The target was a probable chorismate pyruvate-lyase from Gammaproteobacteria, or possibly one domain of that protein. Its binding site combined helical surface, neighbouring loops and the edge of a strand, presenting charged and nonpolar side chains as well as exposed backbone.

Target sequence: MSFTSEPRWHRHKRGPASPANGPLRSWLLDRGSLTERLIKLSHGDFGVQVIRQQMSLPRPSERKALAMRHHQLALIREVILLGGGRPWVYARSVIPQTSLNGRLRGLRKLDNRPLGALLFSDPHMRRGAIELTCQDTRQLPLPGPLQGIQATIPGRRSLFWLDNKPLLVCEMFLPEFTPYNTPL

Starting minibinder, 72 residues: MTRKERRDNEEVVRLARADLRRRGLRPPSDAEMRRRLRALKRRNGLKGNRGISRKTLVEVLARQQARRLRAQ

Co-folded model of the target and the binder:
């Protein structure tokens, strides 16, 4: 069933089912650099592990958010953001092929460097509205080394623009993310 | 490394050492703090000073030294 191949995304709202009512509210709604916050939280022991990066077709909701044509390819980058060597965040970035020029040309060779540091280093970067989700990984598994995680996890995504060229960044907060254990 | 980056690094080192003194903690030497700043950037996949605030670099360096002193 193709309609179950991605989580359902909603604008931020304060309803009782919203993940913004849980322990990760400040992380889900923060419009600043997640990379910077993770470097602080990990006491300078932050890392990026690339799961895969390839040109591929985006998911339907991603294509619509990016206003892409049905057959248009994107660079799809999936990583684990590590804190103290532990998997804290699964990140999926969708960069239309047409955005891979100018300042964004180097995204193909980002390797294990954090995309967030690139985005927030540009004073002309713009960010769109935050959308939220809960993903049941028993129904929609995470990729690669994260396949064994079986949980309902919260996530966020938003569009970013550099040089008026869009990209989409999704971040799912994994069970080992230490703020889950911080009292509300 | 650019001249701007070098000046920014020197300022981070100065501010981190000053923050430690304000807290009553013994700072490492300038040379040691510079080594720690380079290691911090390398470990976290940072290229130069772009994409991370001076304040965060200062805070992390100071916290690392505070933890080191407690472990003695």
């Amino acid at each position: 069933m193709s309609f179950t191949s991605e989580p359902r995304w909603h604008r931020h709202k304060r309803g009782p089912a919203s993940p913004a009512n849980g322990p990760l509210r400040s992380w889900l709604l923060d419009r600043g650099s997640l990379t910077e916050r993770l470097i602080k939280l990990s006491h300078g022991d932050f890392g990026v592990q690339v799961i895969r990066q390839q040109m591929s077709l985006p998911r339907p909701s991603e294509r619509k958010a990016l206003a892409m044509r049905h057959h248009q390819l994107a660079l799809i980058r999936e990583v684990i953001l590590l804190g103290g060597g532990r998997p804290w965040v699964y990140a999926r970035s969708v960069i239309p092929q047409t955005s891979l020029n100018g300042r964004l040309r180097g995204l193909r060779k980002l390797d294990n460097r954090p995309l967030g540091a690139l985005l927030f280093s540009d004073p002309h970067m713009r960010r769109g509205a935050i959308e939220l989700t809960c993903q049941d990984t028993r129904q929609l598994p995470l990729p690669g080394p994260l396949q064994g995680i079986q949980a309902t996890i919260p996530g966020r995504r938003s569009l970013f623009w550099l040089d008026n060229k869009p990209l989409l960044v999704c971040e799912m907060f994994l069970p080992e993310f230490t703020p889950y254990n911080t009292p509300l | 490394m650019t001249r701007k980056e070098r000046r920014d690094n020197e300022e981070v080192v100065r501010l981190a050492r000053a923050d430690l003194r304000r807290r009553g903690l013994r700072p490492p030497s300038d040379a040691e703090m510079r080594r720690r700043l380079r290691a911090l950037k390398r470990r976290n996949g940072l290229k130069g000073n772009r994409g991370i605030s001076r304040k965060t670099l200062v805070e992390v360096l100071a916290r690392q030294q505070a933890r080191r002193l407690r472990a003695q």

In the starting complex, the binder's second helix lay against target I39, G44, D45 and F46. The following loop ran past target E36, I39 and R113, and the third helix met target E36, K40 and H43. All structures described here, and every gain, loss or lack of change, were estimated by computation rather than measured.

The first round tried N44M in the second helix, and the modelled interaction became weaker. The asparagine had rested against target I39, G44 and F46 while hydrogen bonding to the backbone of G44 and F46. Methionine still touched I39 and G44, but had no amide to make those bonds, a likely reason for the decline. The starting design was retained.

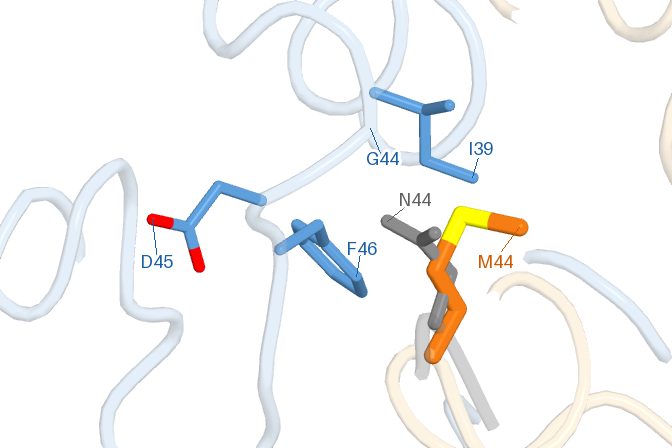
Binder swap N44M, with the old side chain in gray, the new one in orange and target I39, G44, D45 and F46 in blue. Here and below, any dashes link polar atoms that lie close in one sampled model; the text follows the consensus of the predictions, so the two can differ.

With G45R/V60A, the modelled interaction stayed about the same. The binder adopted a different pose: loop position 45, formerly grazing target R113 and P114, now met target Q97, while position 60 in the third helix moved from target K40 to L57. The similar outcome thus concealed a rearranged interface, and neither swap was kept.

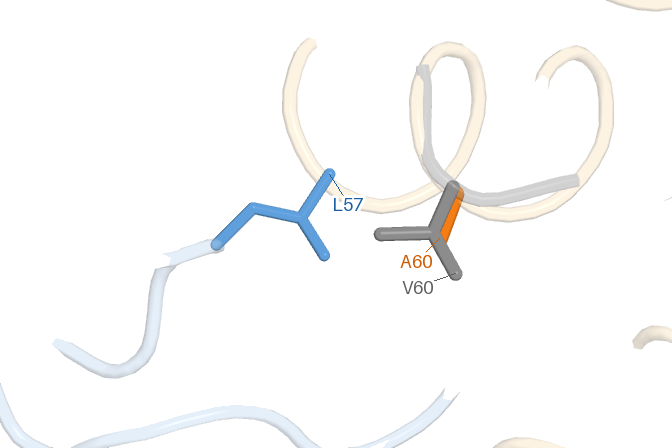
V60A beside target L57, with the old binder superimposed on the new pose.

Round three introduced N49F in the loop and strengthened the modelled interaction. Neither side chain made a steady target contact, so direct packing did not explain the gain. Nearby, binder R50 came against target S121 and binder S53 gained a backbone hydrogen bond to target E36, suggesting an effect on how the loop sat. This became the best design so far.

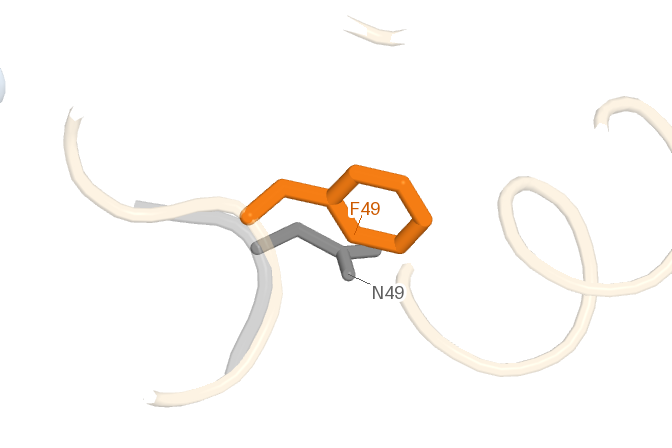
N49F, with no target residue near enough to be drawn.

L40V, made on that design, left the modelled interaction much weaker. Leucine had reached from the second helix to target G44; with valine, the binder could not be placed with confidence. Valine is shorter and less suited to helices, so lost reach or a less stable helix may have been responsible. Leucine stayed.

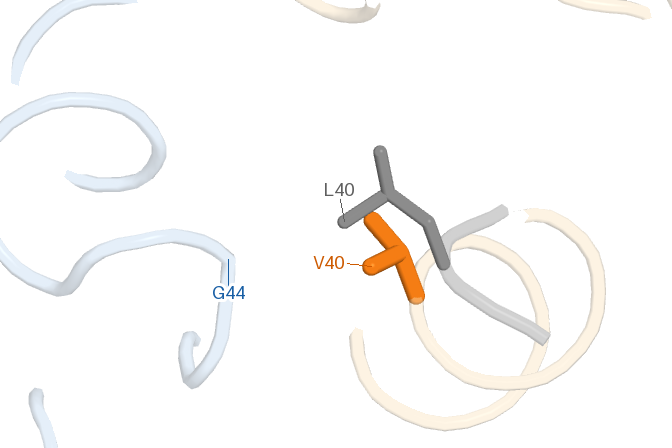
L40V shown with target G44.

The modelled interaction grew stronger with K47Y in round five. The lysine, which in the starting design had lain near the likewise positive target R113, had no steady contact by this stage. Tyrosine settled against R113, plausibly because an uncharged aromatic ring suits the flat, cationic end of arginine. Binder I52 also gained contact with target T35, and Y47 was carried forward with F49.

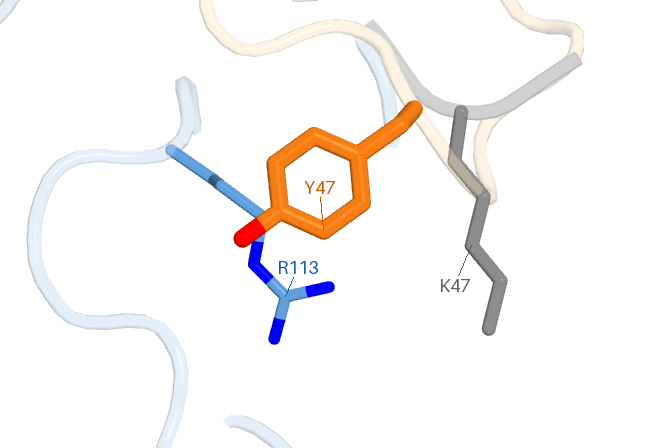
K47Y next to target R113.

Round six, N9D, made no appreciable difference to the modelled interaction. This first-helix position had no stable contact with the target as either an amide or an acid, and the swap was not adopted.

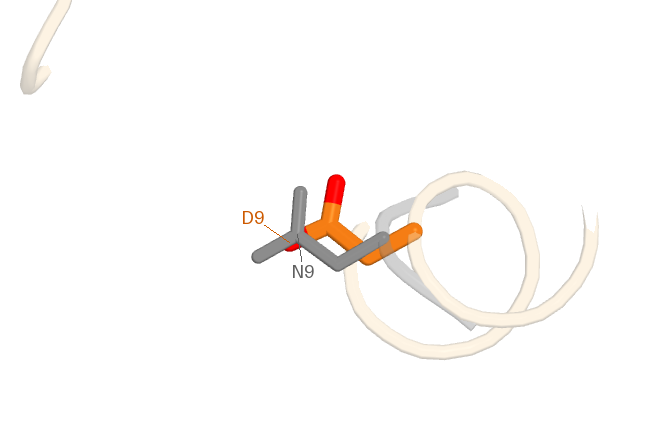
N9D, with no target residue within drawing distance.

Next, N44I/V60A weakened the modelled interaction sharply. Isoleucine touched target I39 and F46 but lacked asparagine's hydrogen bonds to the target backbone. Alanine, like the valine in the best design so far, only brushed the target, and the salt bridge from binder E59 to target K40 disappeared. The missing hydrogen bonds echoed round one, although the effects of the two swaps could not be separated. Both were discarded.

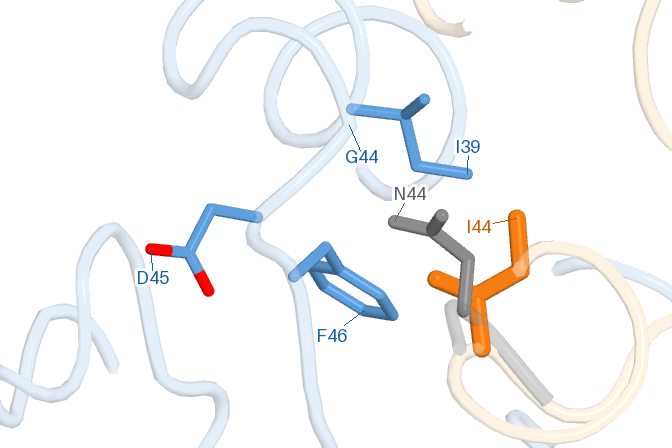
N44I among target I39, G44, D45 and F46.

V60S on its own also produced a much weaker modelled interaction and was dropped. Valine had lightly touched target I39, K40, H43 and G44, and serine skimmed the same patch apart from K40. Elsewhere, binder L40 lost target G44, binder N44 lost target I39, and binder E59 lost its salt bridge, despite new contacts such as a hydrogen bond from binder R63 to target H43. Valine may therefore have helped to seat the surrounding helices.

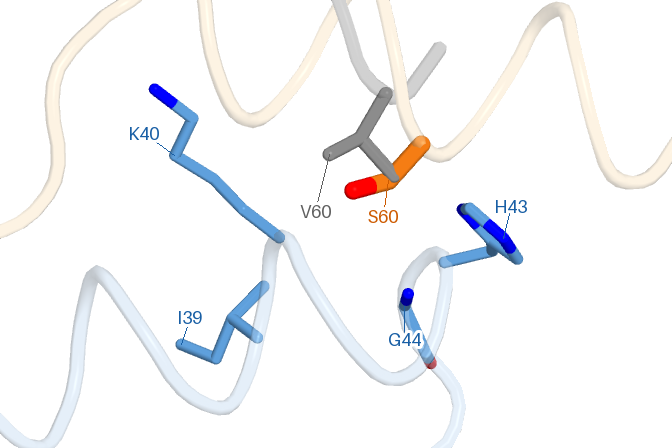
V60S facing target I39, K40, H43 and G44.

In round nine, I52F/Q64E made the modelled interaction weaker. In the loop, phenylalanine kept target T35 and E36 and reached A117, F120 and S121, but gave up I39. In the third helix, glutamate lost glutamine's hydrogen bond to the backbone of target H43, as would be expected if the amide had been the donor. The salt bridge from binder R43 to target D45 also went. Either swap could have been at fault, and neither was kept.

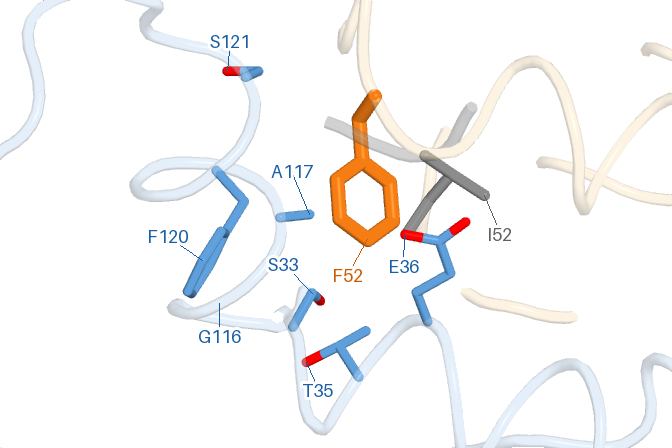
I52F with target S33, T35, E36, G116, A117, F120 and S121.

The pair L40I/Y47M likewise weakened the modelled interaction. Isoleucine did not maintain leucine's contact with target G44, nor methionine tyrosine's contact with target R113, and binder E59 parted from target K40. Nonpolar character alone seemed insufficient at one or both positions, so L40 and Y47 remained.

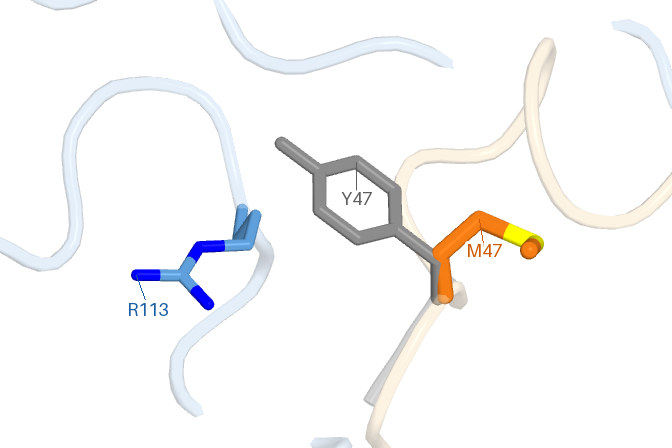
Y47M alongside target R113.

A much weaker modelled interaction followed N44F/F49K in round eleven. Phenylalanine at 44 covered target I39, G44 and F46, but without the backbone hydrogen bonds. Binder F49, despite lacking steady contacts when introduced, lay against target L110, R113, A117 and L118 in the best design so far; lysine merely grazed L118 and S121. A positive charge probably suited this largely nonpolar, arginine-flanked patch poorly, though both swaps removed contacts. The pair was rejected.

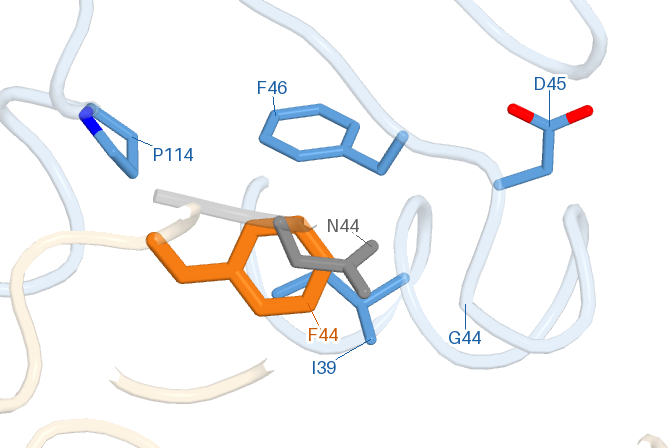
N44F amid target I39, G44, D45, F46 and P114.

Round twelve changed only the loop, with F49P, and the modelled interaction again became far weaker. Proline left the patch formed by target L110, R113, A117 and L118 and scarcely reached S121. This supported a role for the aromatic ring, although proline's constraint on the backbone could also have contributed. F49 was retained.

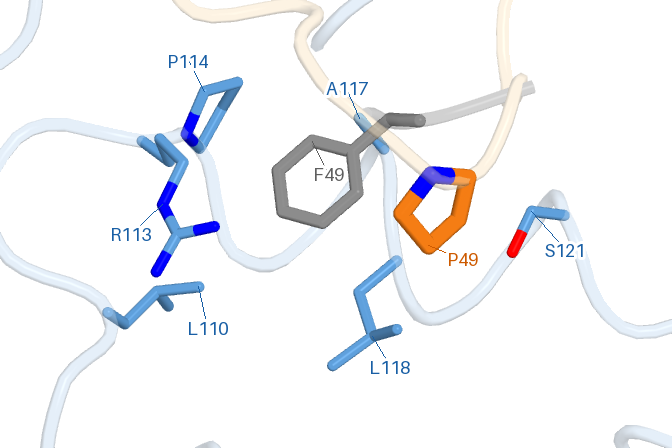
F49P with target L110, R113, P114, A117, L118 and S121.

With K41L/T56S, the modelled interaction got stronger. Position 41 in the second helix had no steady target contact before or after. In the third helix, serine preserved threonine's hydrogen bond to target E36 and its packing against E36 and K40. The new contacts arose in the loop: binder Y47 gained a backbone hydrogen bond to target R113, and binder G51 bonded backbone to backbone with target A117, while binder I52 released target T35. A better-seated loop was a plausible explanation, but neither swap could be credited alone. Both entered the best design so far.

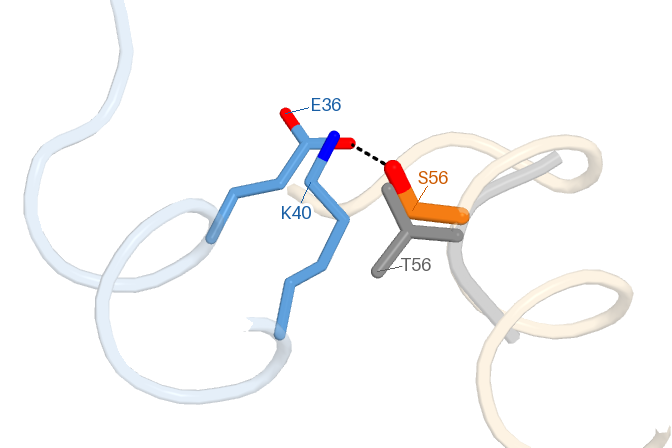
T56S beside target E36 and K40.

In round fourteen, L40G/I52V greatly weakened the modelled interaction. Glycine had no side chain to reach target G44, and valine kept target E36 but lost I39. Binder R43 also lost its salt bridge to target D45, and binder N44 its packing against target I39 and G44. Trimming both side chains apparently loosened the neighbouring interface, and the swaps were set aside.

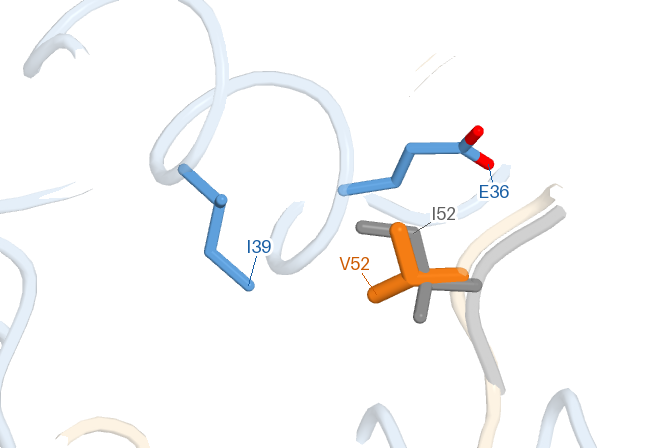
I52V near target E36 and I39.

The modelled interaction was also far weaker after S53H/S56R. Both serines had hydrogen bonded to target E36 from around the start of the third helix, and the variant yielded no reliable pose. Although arginine can pair with glutamate, there may have been too little room for one or both larger side chains, and target K40 could have repelled the added charge. The serines stayed.

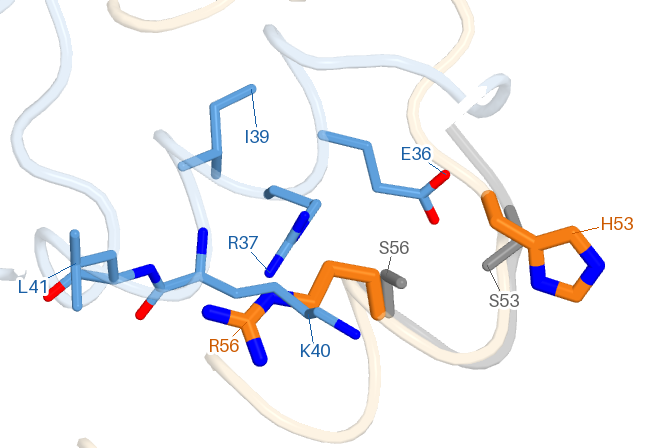
S53H/S56R superimposed on the earlier design's pose, with target E36, R37, I39, K40 and L41.

Round sixteen returned to N44M, which this time made the modelled interaction much weaker and was again discarded. Methionine touched target I39 and F46 but lost G44 and the backbone hydrogen bonds. Binder L46 also left target I39, and binder Y47 lost its backbone bond to target R113, suggesting that the asparagine helped to position the adjoining loop.

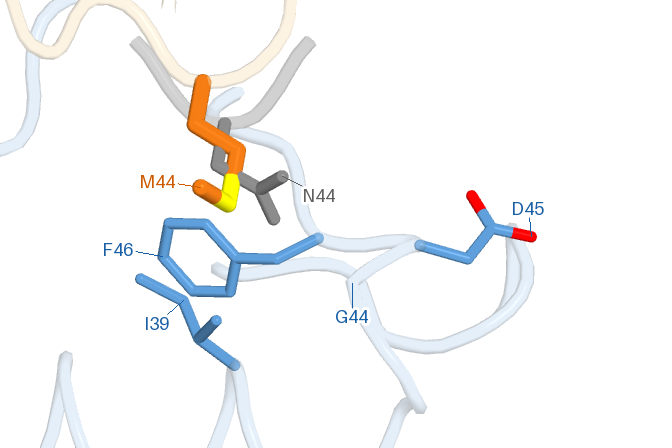
N44M with target I39, G44, D45 and F46.

The best design overall came from round thirteen and carried K41L/K47Y/N49F/T56S. Its modelled interaction was much stronger than that of the starting design, and its interface was predicted with confidence.

Final sequence: MTRKERRDNEEVVRLARADLRRRGLRPPSDAEMRRRLRALLRRNGLYGFRGISRKSLVEVLARQQARRLRAQ

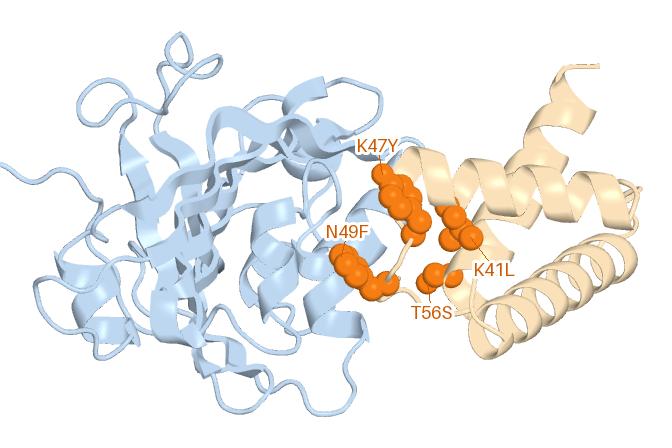
The whole final complex, with the target in pale blue, the binder in pale orange and the side chains that differ from the start as orange spheres.

Taken together, the predictions favored a binder that combined hydrogen bonds to the target's exposed backbone with well-fitted packing. In the second helix, this meant asparagine at 44 for the backbone of target G44 and F46, leucine at 40 against target G44, and arginine at 43 opposite target D45, although that arginine was never varied. In the loop, they favored aromatic rings: tyrosine at 47 against target R113, and phenylalanine at 49 on target L110, R113, A117 and L118. Valine was preferred to serine at 60, near target K40. Less direct evidence, from paired swaps, supported isoleucine at 52 against target I39, small hydroxyl side chains at 53 and 56 for target E36, and glutamine at 64 for the backbone of target H43.

The predictions disfavored designs with a nonpolar replacement at binder position 44, a shorter or beta-branched residue at 40, lysine or proline at 49, or bulky residues at 53 and 56 together. On this surface, they favored aromatic side chains in the loop near target R113, provided that the hydrogen bonds to target E36, G44 and F46 were preserved.